Interviewer: The target is a GrpB family protein, with this sequence: MSKIPVIIVDYDPAWPGLFNTLKSSVEMSLGEVALSIEHVGSTSVPGLAAKPIIDMDVIVRAEDLGKATALLANIGYVHDGDGGIPGRERFRPPTGLPKHHLYVCAADNPELKHHLQFRDYLRAHPDAAAEYGLLKKHLAAVYGDDREGYSVAKTEFITTILSRCSYFCGALL

The starting design is a minibinder of 66 residues: SLSKEEIEQILREMLSFGDDKKAARRYVVKKYGADRMRAAFVQALNSEEFPLSDWNIARLVRIVYG

Predicted structure:
Amino acid sequence: MSKIPVIIVDYDPAWPGLFNTLKSSVEMSLGEVALSIEHVGSTSVPGLAAKPIIDMDVIVRAEDLGKATALLANIGYVHDGDGGIPGRERFRPPTGLPKHHLYVCAADNPELKHHLQFRDYLRAHPDAAAEYGLLKKHLAAVYGDDREGYSVAKTEFITTILSRCSYFCGALL
Amino acid sequence: SLSKEEIEQILREMLSFGDDKKAARRYVVKKYGADRMRAAFVQALNSEEFPLSDWNIARLVRIVYG
Repeated sequence: MSKIPVIIVDYDPAWPGLFNTLKSSVEMSLGEVALSIEHVGSTSVPGLAAKPIIDMDVIVRAEDLGKATALLANIGYVHDGDGGIPGRERFRPPTGLPKHHLYVCAADNPELKHHLQFRDYLRAHPDAAAEYGLLKKHLAAVYGDDREGYSVAKTEFITTILSRCSYFCGALL
Repeated sequence: SLSKEEIEQILREMLSFGDDKKAARRYVVKKYGADRMRAAFVQALNSEEFPLSDWNIARLVRIVYG
């Protein structure tokens, strides 16, 4: 298996527009089945350097997972299981679209909650987002195609942010 | 190298213990061995078929290397 280098680019202000274009197509197909469609991952945080791939979480009622799957198939998305991440179903997009990952989650799924909490914290704390972006670029340069080393090295910072997310979200509750 | 199905199963079992990372590690190491646990994570990191969020990565690192 050939190694894939870690690629981190500066935040691209076109990313929200790309997300909204993809979201519109999915909303048109799913209608009321889609409770919401969320831009998640690092491309959803202004000013955050990221791998240039849009991440999308489509939120549905748990009983509608099958219906969502059928409707997405009509517009070329292929269900590809949960990828080992319980409660989050992956879909491979059709060719010819901007590069993205699409997931379908039930509204009460803990993965969804953590994705939104992480995103919302970084959106609210631009200095933390900038610091994380600089760290990722530095680590990508140091580790190159060593994804294990890159992932291990950045986990201390991710853990620090997650601790701040828990404190932040606890204050709001 | 592990198959897609083997990777998925090992990751799923690592993530089935909520916040109890030590229990997850003990279970998966006992069932598959430490080498296969690490191999599943590393092969997922190196594959476009297994996109992992920052949240997923942090949890898995804490299990595999904790």

Where does it sit?

Designer: Its first helix lies against the target loop running from Asp82 to Pro86. Its third and fourth helices meet target helices carrying Glu111, His115, Glu148 and Val152, while the binder loop between them reaches the target's strands around Arg90 and His101. Every structure and outcome here is a computed prediction, with no binding measurement behind it.

Interviewer: Each round changes the parent sequence, meaning the best design so far. Does the P51M variant still hold onto the target as well as before?

Designer: Yes, about as well, by prediction. Pro51, in the binder's loop, rests against target His101 and Tyr103. Methionine keeps those contacts, reaches target Arg90 and adds backbone hydrogen bonds with target Arg88 and Tyr103. The binder's first helix loses some packing, which may offset the gain. The parent sequence stays.

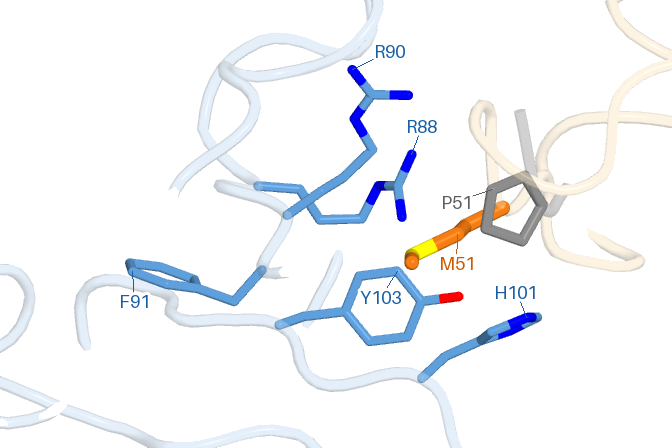
P51M beside target Arg88, Arg90, His101 and Tyr103, with the old side chain gray, the new one orange and target residues blue. Only one of the repeated predictions is pictured each time, with dashes for its possible hydrogen bonds; only those that persist from model to model count as bonds in the text.

Interviewer: Does L45I confer improved recognition of the target?

Designer: No, predicted recognition is essentially unaffected, so leucine stays. On the binder's third helix, Leu45 lies against target Arg147, Glu148 and Ser151. Isoleucine loses the serine but keeps the others, suggesting that a similarly sized hydrophobic side chain can do much the same job.

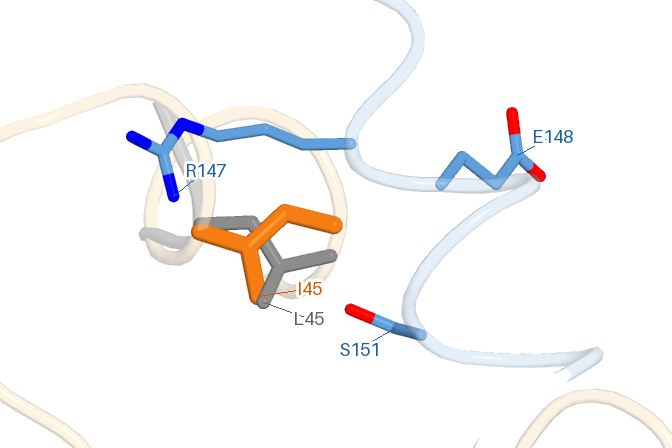
L45I with target Arg147, Glu148 and Ser151.

Interviewer: How would you describe the impact of R12M on binding?

Designer: Strongly negative, according to the prediction. Arg12, on the binder's first helix, forms a salt bridge with target Asp82 and meets target Gly84 through packing and a hydrogen bond between backbones. The variant cannot be placed reliably. Methionine has no charge, so losing the salt bridge is a plausible cause.

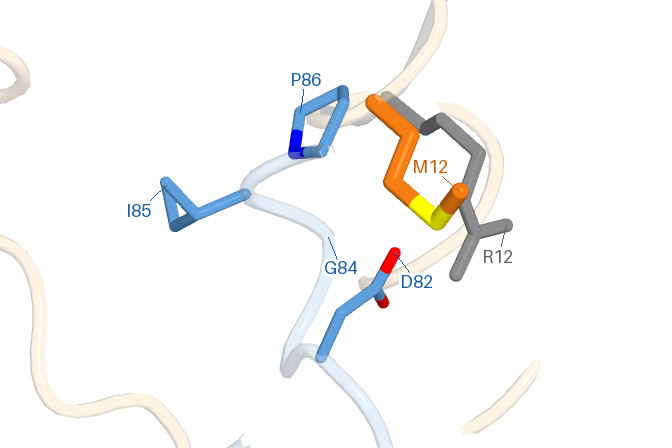
R12M overlaid on the parent's pose, near target Asp82, Gly84, Ile85 and Pro86.

Interviewer: Does L15E reduce the binder's affinity for the target?

Designer: Yes, predicted affinity falls sharply. Leu15, further along the same binder helix, covers target Ile85 and Pro86. No dependable binding arrangement emerges with glutamate, probably because burying a charge against those nonpolar side chains is costly.

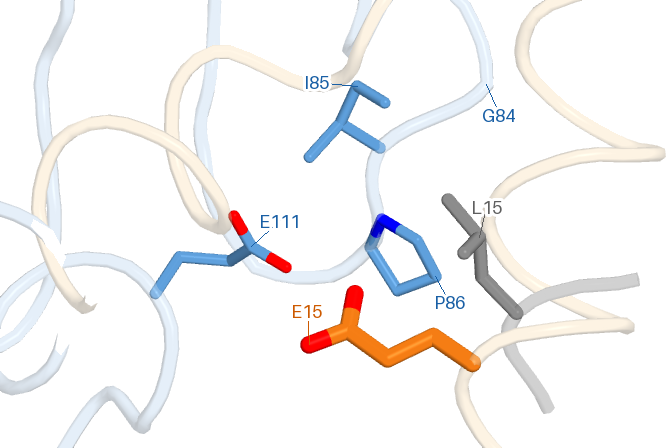
L15E overlaid on the parent's pose, near target Gly84, Ile85, Pro86 and Glu111.

Interviewer: Can you tell me whether L11S damages the interface?

Designer: Yes, binding is expected to suffer badly. The binder's Leu11 sits against target Gly84, and with serine the binder's placement becomes uncertain. Glycine leaves its backbone open to close packing, and serine may be too short and polar to cover it.

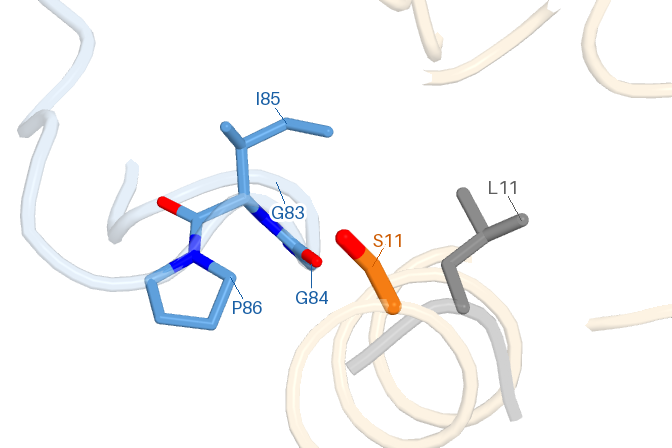
L11S overlaid on the parent's pose, beside target Gly83, Gly84, Ile85 and Pro86.

Interviewer: Does the V61T variant hold on as well as its parent?

Designer: Yes, about equally well in the model. Val61, on the binder's fourth helix, touches target Val152 and Thr155. Threonine has nearly the same shape, preserves that packing and hydrogen-bonds to Thr155. The bond may only repay the cost of taking the hydroxyl out of water. Valine stays.

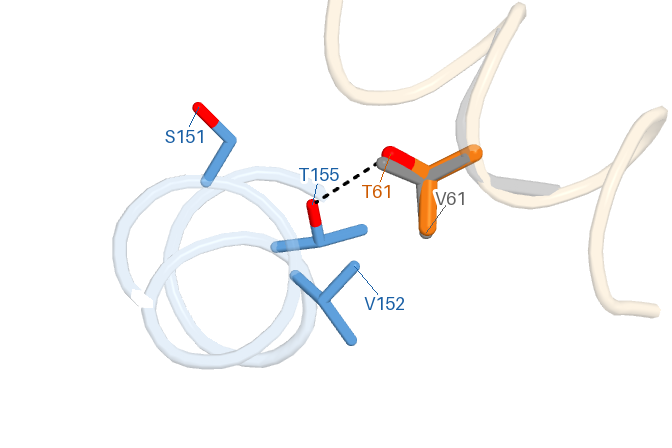
V61T with target Ser151, Val152 and Thr155.

Interviewer: Does G66Q improve recognition of the target?

Designer: Yes, predicted recognition improves, and this becomes the parent sequence. At the binder's C-terminus, neither glycine nor glutamine makes lasting contact with the target. Elsewhere, binder Glu48 loses its salt bridge with target Lys99. These contacts do not explain the gain.

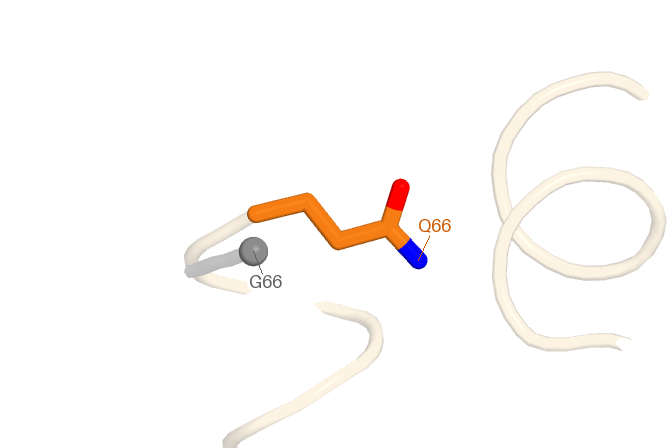
G66Q, with no target residue near enough to be drawn.

Interviewer: With G66Q carried forward, what is the impact of R38N?

Designer: Negative, the prediction says. Arg38, on the binder's third helix, pairs with the negative charge of target Glu148. The shorter, neutral asparagine has no consistent target partner. Binder Pro51 and Asn56 gain hydrogen bonds with target Arg88, but apparently these do not replace the salt bridge.

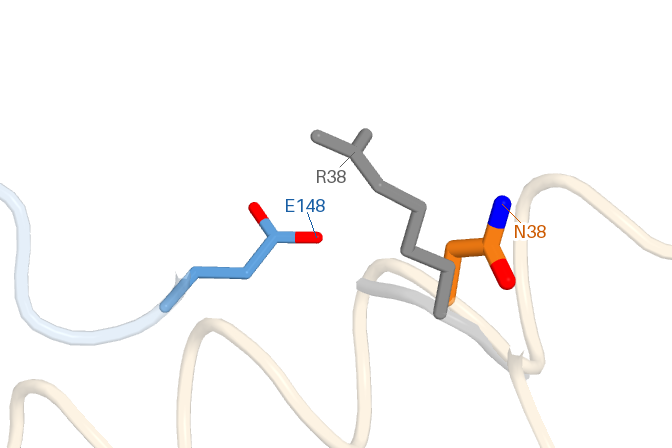
R38N with target Glu148.

Interviewer: Does E8G reduce affinity?

Designer: Yes, it lowers the computed affinity. Glu8, on the binder's first helix, lies against target Gly83 and forms a salt bridge with target Arg90. Glycine only grazes target Gly84. The lost contacts and glycine's tendency to loosen helices could both contribute.

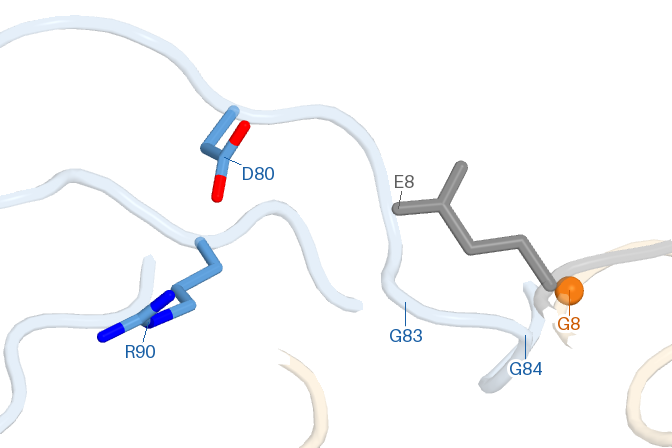
E8G with target Asp80, Gly83, Gly84 and Arg90.

Interviewer: Would you say Y65W damages the interface?

Designer: Yes, modelled binding suffers greatly. Tyr65, at the end of the binder's fourth helix, packs against target Glu148 and Val152 and hydrogen-bonds to that glutamate. Tryptophan retains the packing without the bond. That points to the tyrosine hydroxyl as important, although the larger ring may also fit less well.

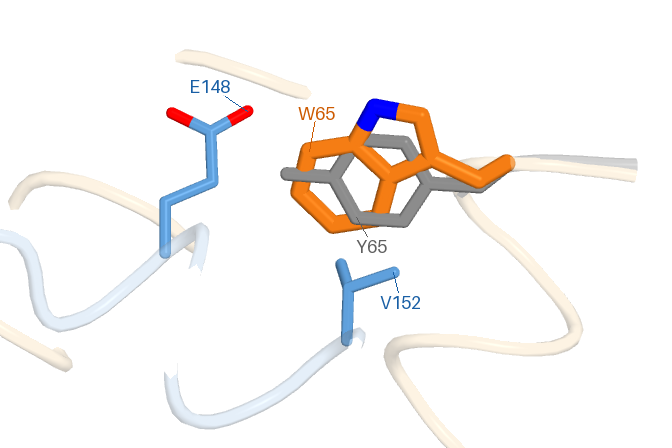
Y65W with target Glu148 and Val152.

Interviewer: Does the V61D variant keep its hold on the target?

Designer: No, it is predicted to hold far less well. Binder Val61 meets target Val152 and Thr155, whereas the aspartate variant has no trustworthy placement. Since threonine is tolerated, some polarity seems acceptable here. The likelier problem is a buried charge, together with the loss of valine's shape.

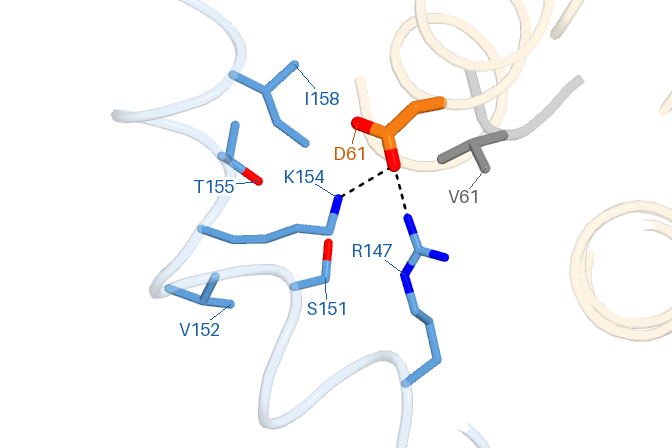
V61D among target Ser151, Val152, Lys154, Thr155 and Ile158.

Interviewer: Does E48R give better recognition?

Designer: No, predicted recognition becomes much worse. Glu48, in the binder's loop, leans on target Ile4, and with arginine the model cannot settle on a complex. Reversing the charge near target Lys51 and Arg147 might cause repulsion, but there are no reliable new contacts to confirm that.

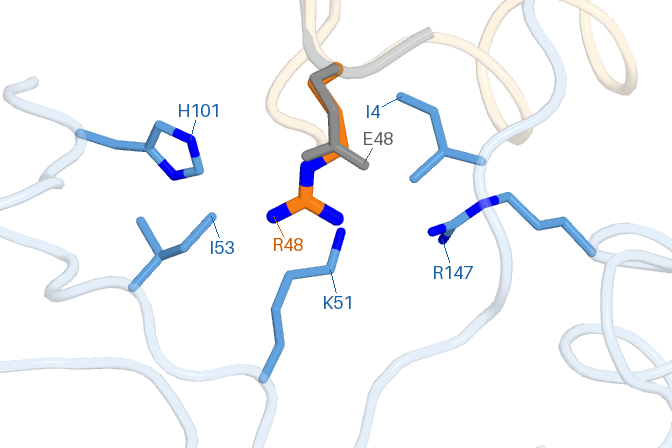
E48R overlaid on the parent's pose, near target Ile4, Lys51, His101 and Arg147.

Interviewer: How would you describe the effect of W55Y on binding?

Designer: Positive, by prediction, so it joins G66Q in the parent sequence. Trp55, on the binder's fourth helix, contacts target His114, His115 and Leu162. Tyrosine keeps these, reaches target Glu111 and hydrogen-bonds to His114. Binder Ile57 also gains packing against target Lys154. A smaller ring with a hydroxyl seems to suit this partly polar surface.

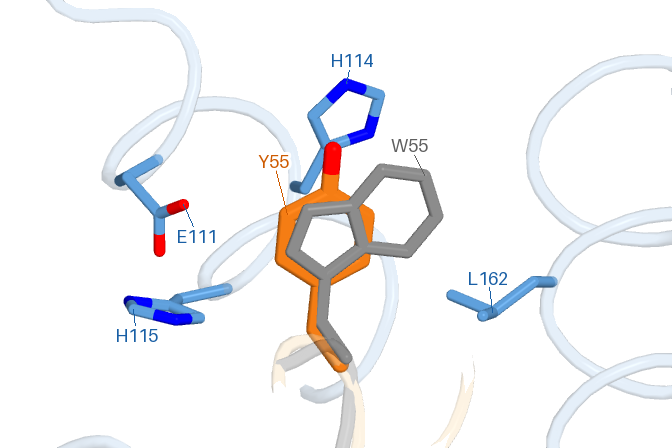
W55Y with target Glu111, His114, His115 and Leu162.

Interviewer: Does D54F lower the affinity of that parent sequence?

Designer: Yes, expected affinity drops steeply. Asp54 begins the binder's fourth helix, nestled against target Phe118, Tyr132 and Ile158, with a hydrogen bond to Tyr132 and a salt bridge to target Lys154. Phenylalanine touches target His115, Phe118 and Ile158 but loses the polar links, and some packing disappears elsewhere. Hydrophobic bulk appears to be a poor substitute for the carboxylate.

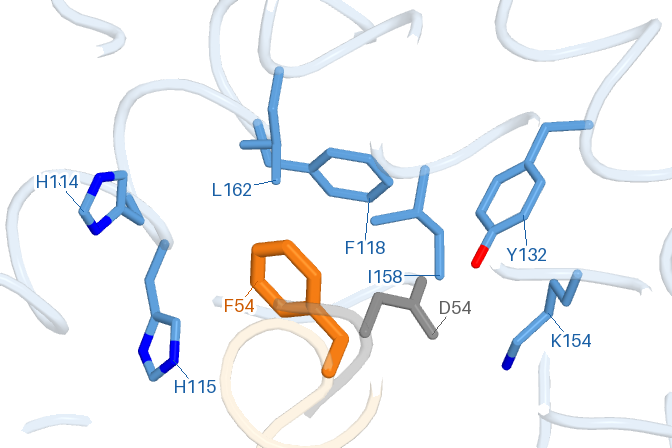
D54F among target His115, Phe118, Tyr132, Lys154 and Ile158.

Interviewer: Can you say whether L45F harms the interface?

Designer: Yes, predicted binding suffers severely. The binder shifts, and its residue 45 leaves target Arg147, Glu148 and Ser151 for target Lys136, Leu139 and Ala140, with a backbone hydrogen bond to target Lys51. The binder's first helix loses contacts too. Given that isoleucine is tolerated, the ring is probably too bulky for the original spot.

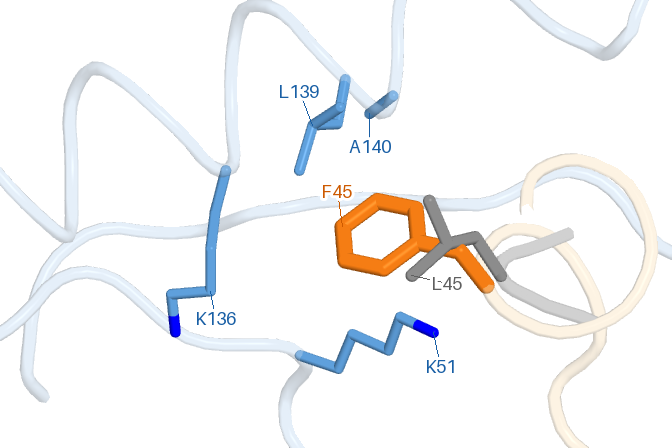
L45F with the old binder overlaid on the new pose, near target Lys51, Lys136, Leu139 and Ala140.

Interviewer: Does the L11P variant hold on as well as before?

Designer: No, its modelled hold is far weaker. Proline only brushes target Gly84, which binder Leu11 covers, and binder Lys4 loses its salt bridge with target Asp80. Proline may distort the first helix. Taken with the serine result, this suggests a need for both leucine's reach and its preference for helices.

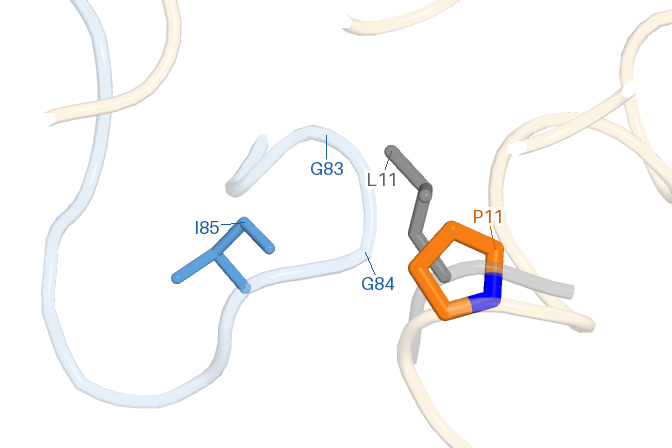
L11P with target Gly83, Gly84 and Ile85.

Interviewer: Does L52G confer improved recognition?

Designer: No, computed recognition worsens. At this binder loop position, leucine and glycine alike scarcely reach target Ile85, so direct contact explains little. However, binder Pro51 loses its packing with target His101, and binder Tyr55 with target Glu111. A more flexible loop may position its neighbours less well.

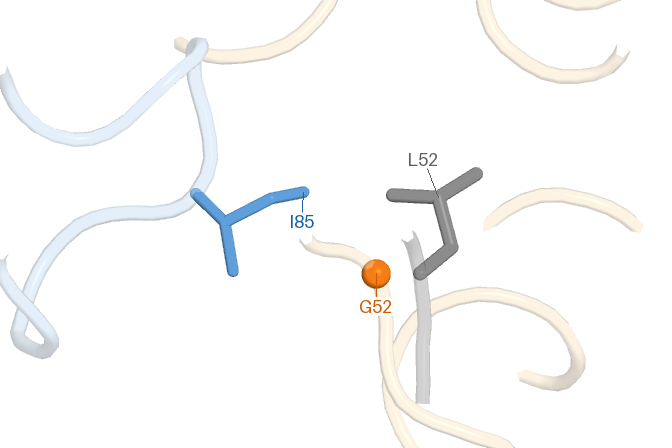
L52G with target Ile85.

Interviewer: What impact does L15M have on binding?

Designer: Negligible, as predicted, and leucine stays. Binder Leu15 touches target Ile85 and Pro86. Methionine keeps the isoleucine contact, while binder Arg12 picks up the proline. Set beside the glutamate result, this suggests that nonpolar character matters more here than exact shape.

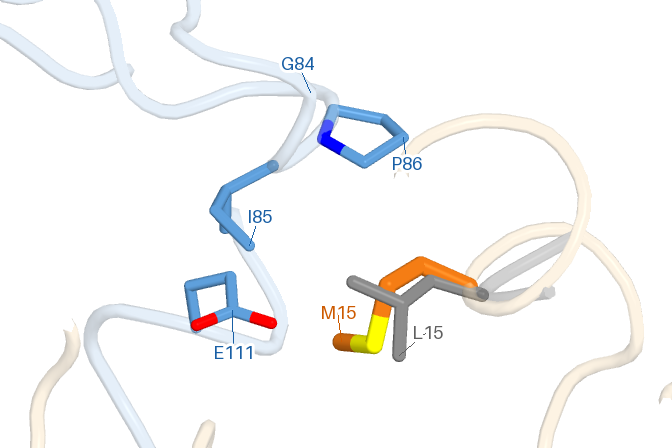
L15M with target Gly84, Ile85, Pro86 and Glu111.

Interviewer: Which design comes out best overall?

Designer: W55Y/G66Q, which is predicted to bind far better than the starting design and has a confidently modelled interface. Its sequence is: SLSKEEIEQILREMLSFGDDKKAARRYVVKKYGADRMRAAFVQALNSEEFPLSDYNIARLVRIVYQ

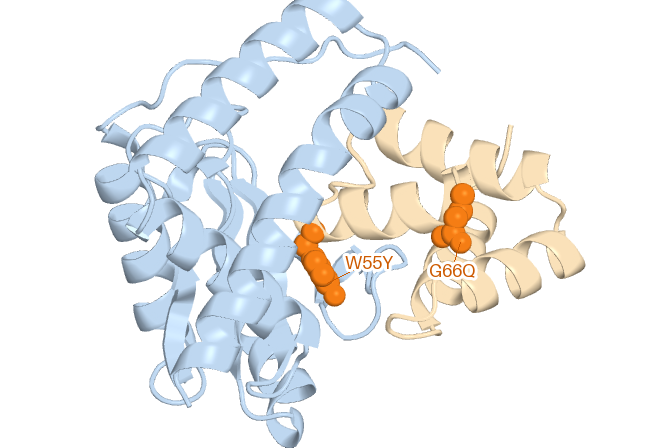
The whole final complex, with the target pale blue, the binder pale orange and the W55Y/G66Q side chains as orange spheres.

Interviewer: What does this target want from a binder?

Designer: Along the target loop from Asp82 to Pro86, the predictions favor an intact binder helix carrying Glu8, Leu11, a positive Arg12 and a nonpolar leucine or methionine at position 15.

Against the target's helices, they favor specific polar partners: binder Arg38 and Tyr65 for target Glu148, binder Asp54 for target Tyr132 and Lys154, and binder Tyr55 for target His114. Alongside these, modest side chains suit the binder, with leucine or isoleucine at 45 and valine or threonine at 61. Binder position 51 accepts proline or methionine, and glutamine is favored at 66 for reasons the contacts leave open.

In the binder, the predictions argue against negative charge at 15 or 61, arginine at 48, and neutral replacements for the arginines at 12 and 38. They also disfavor phenylalanine at 45 or 54, tryptophan at 65, serine or proline at 11, and glycine at 8 or 52.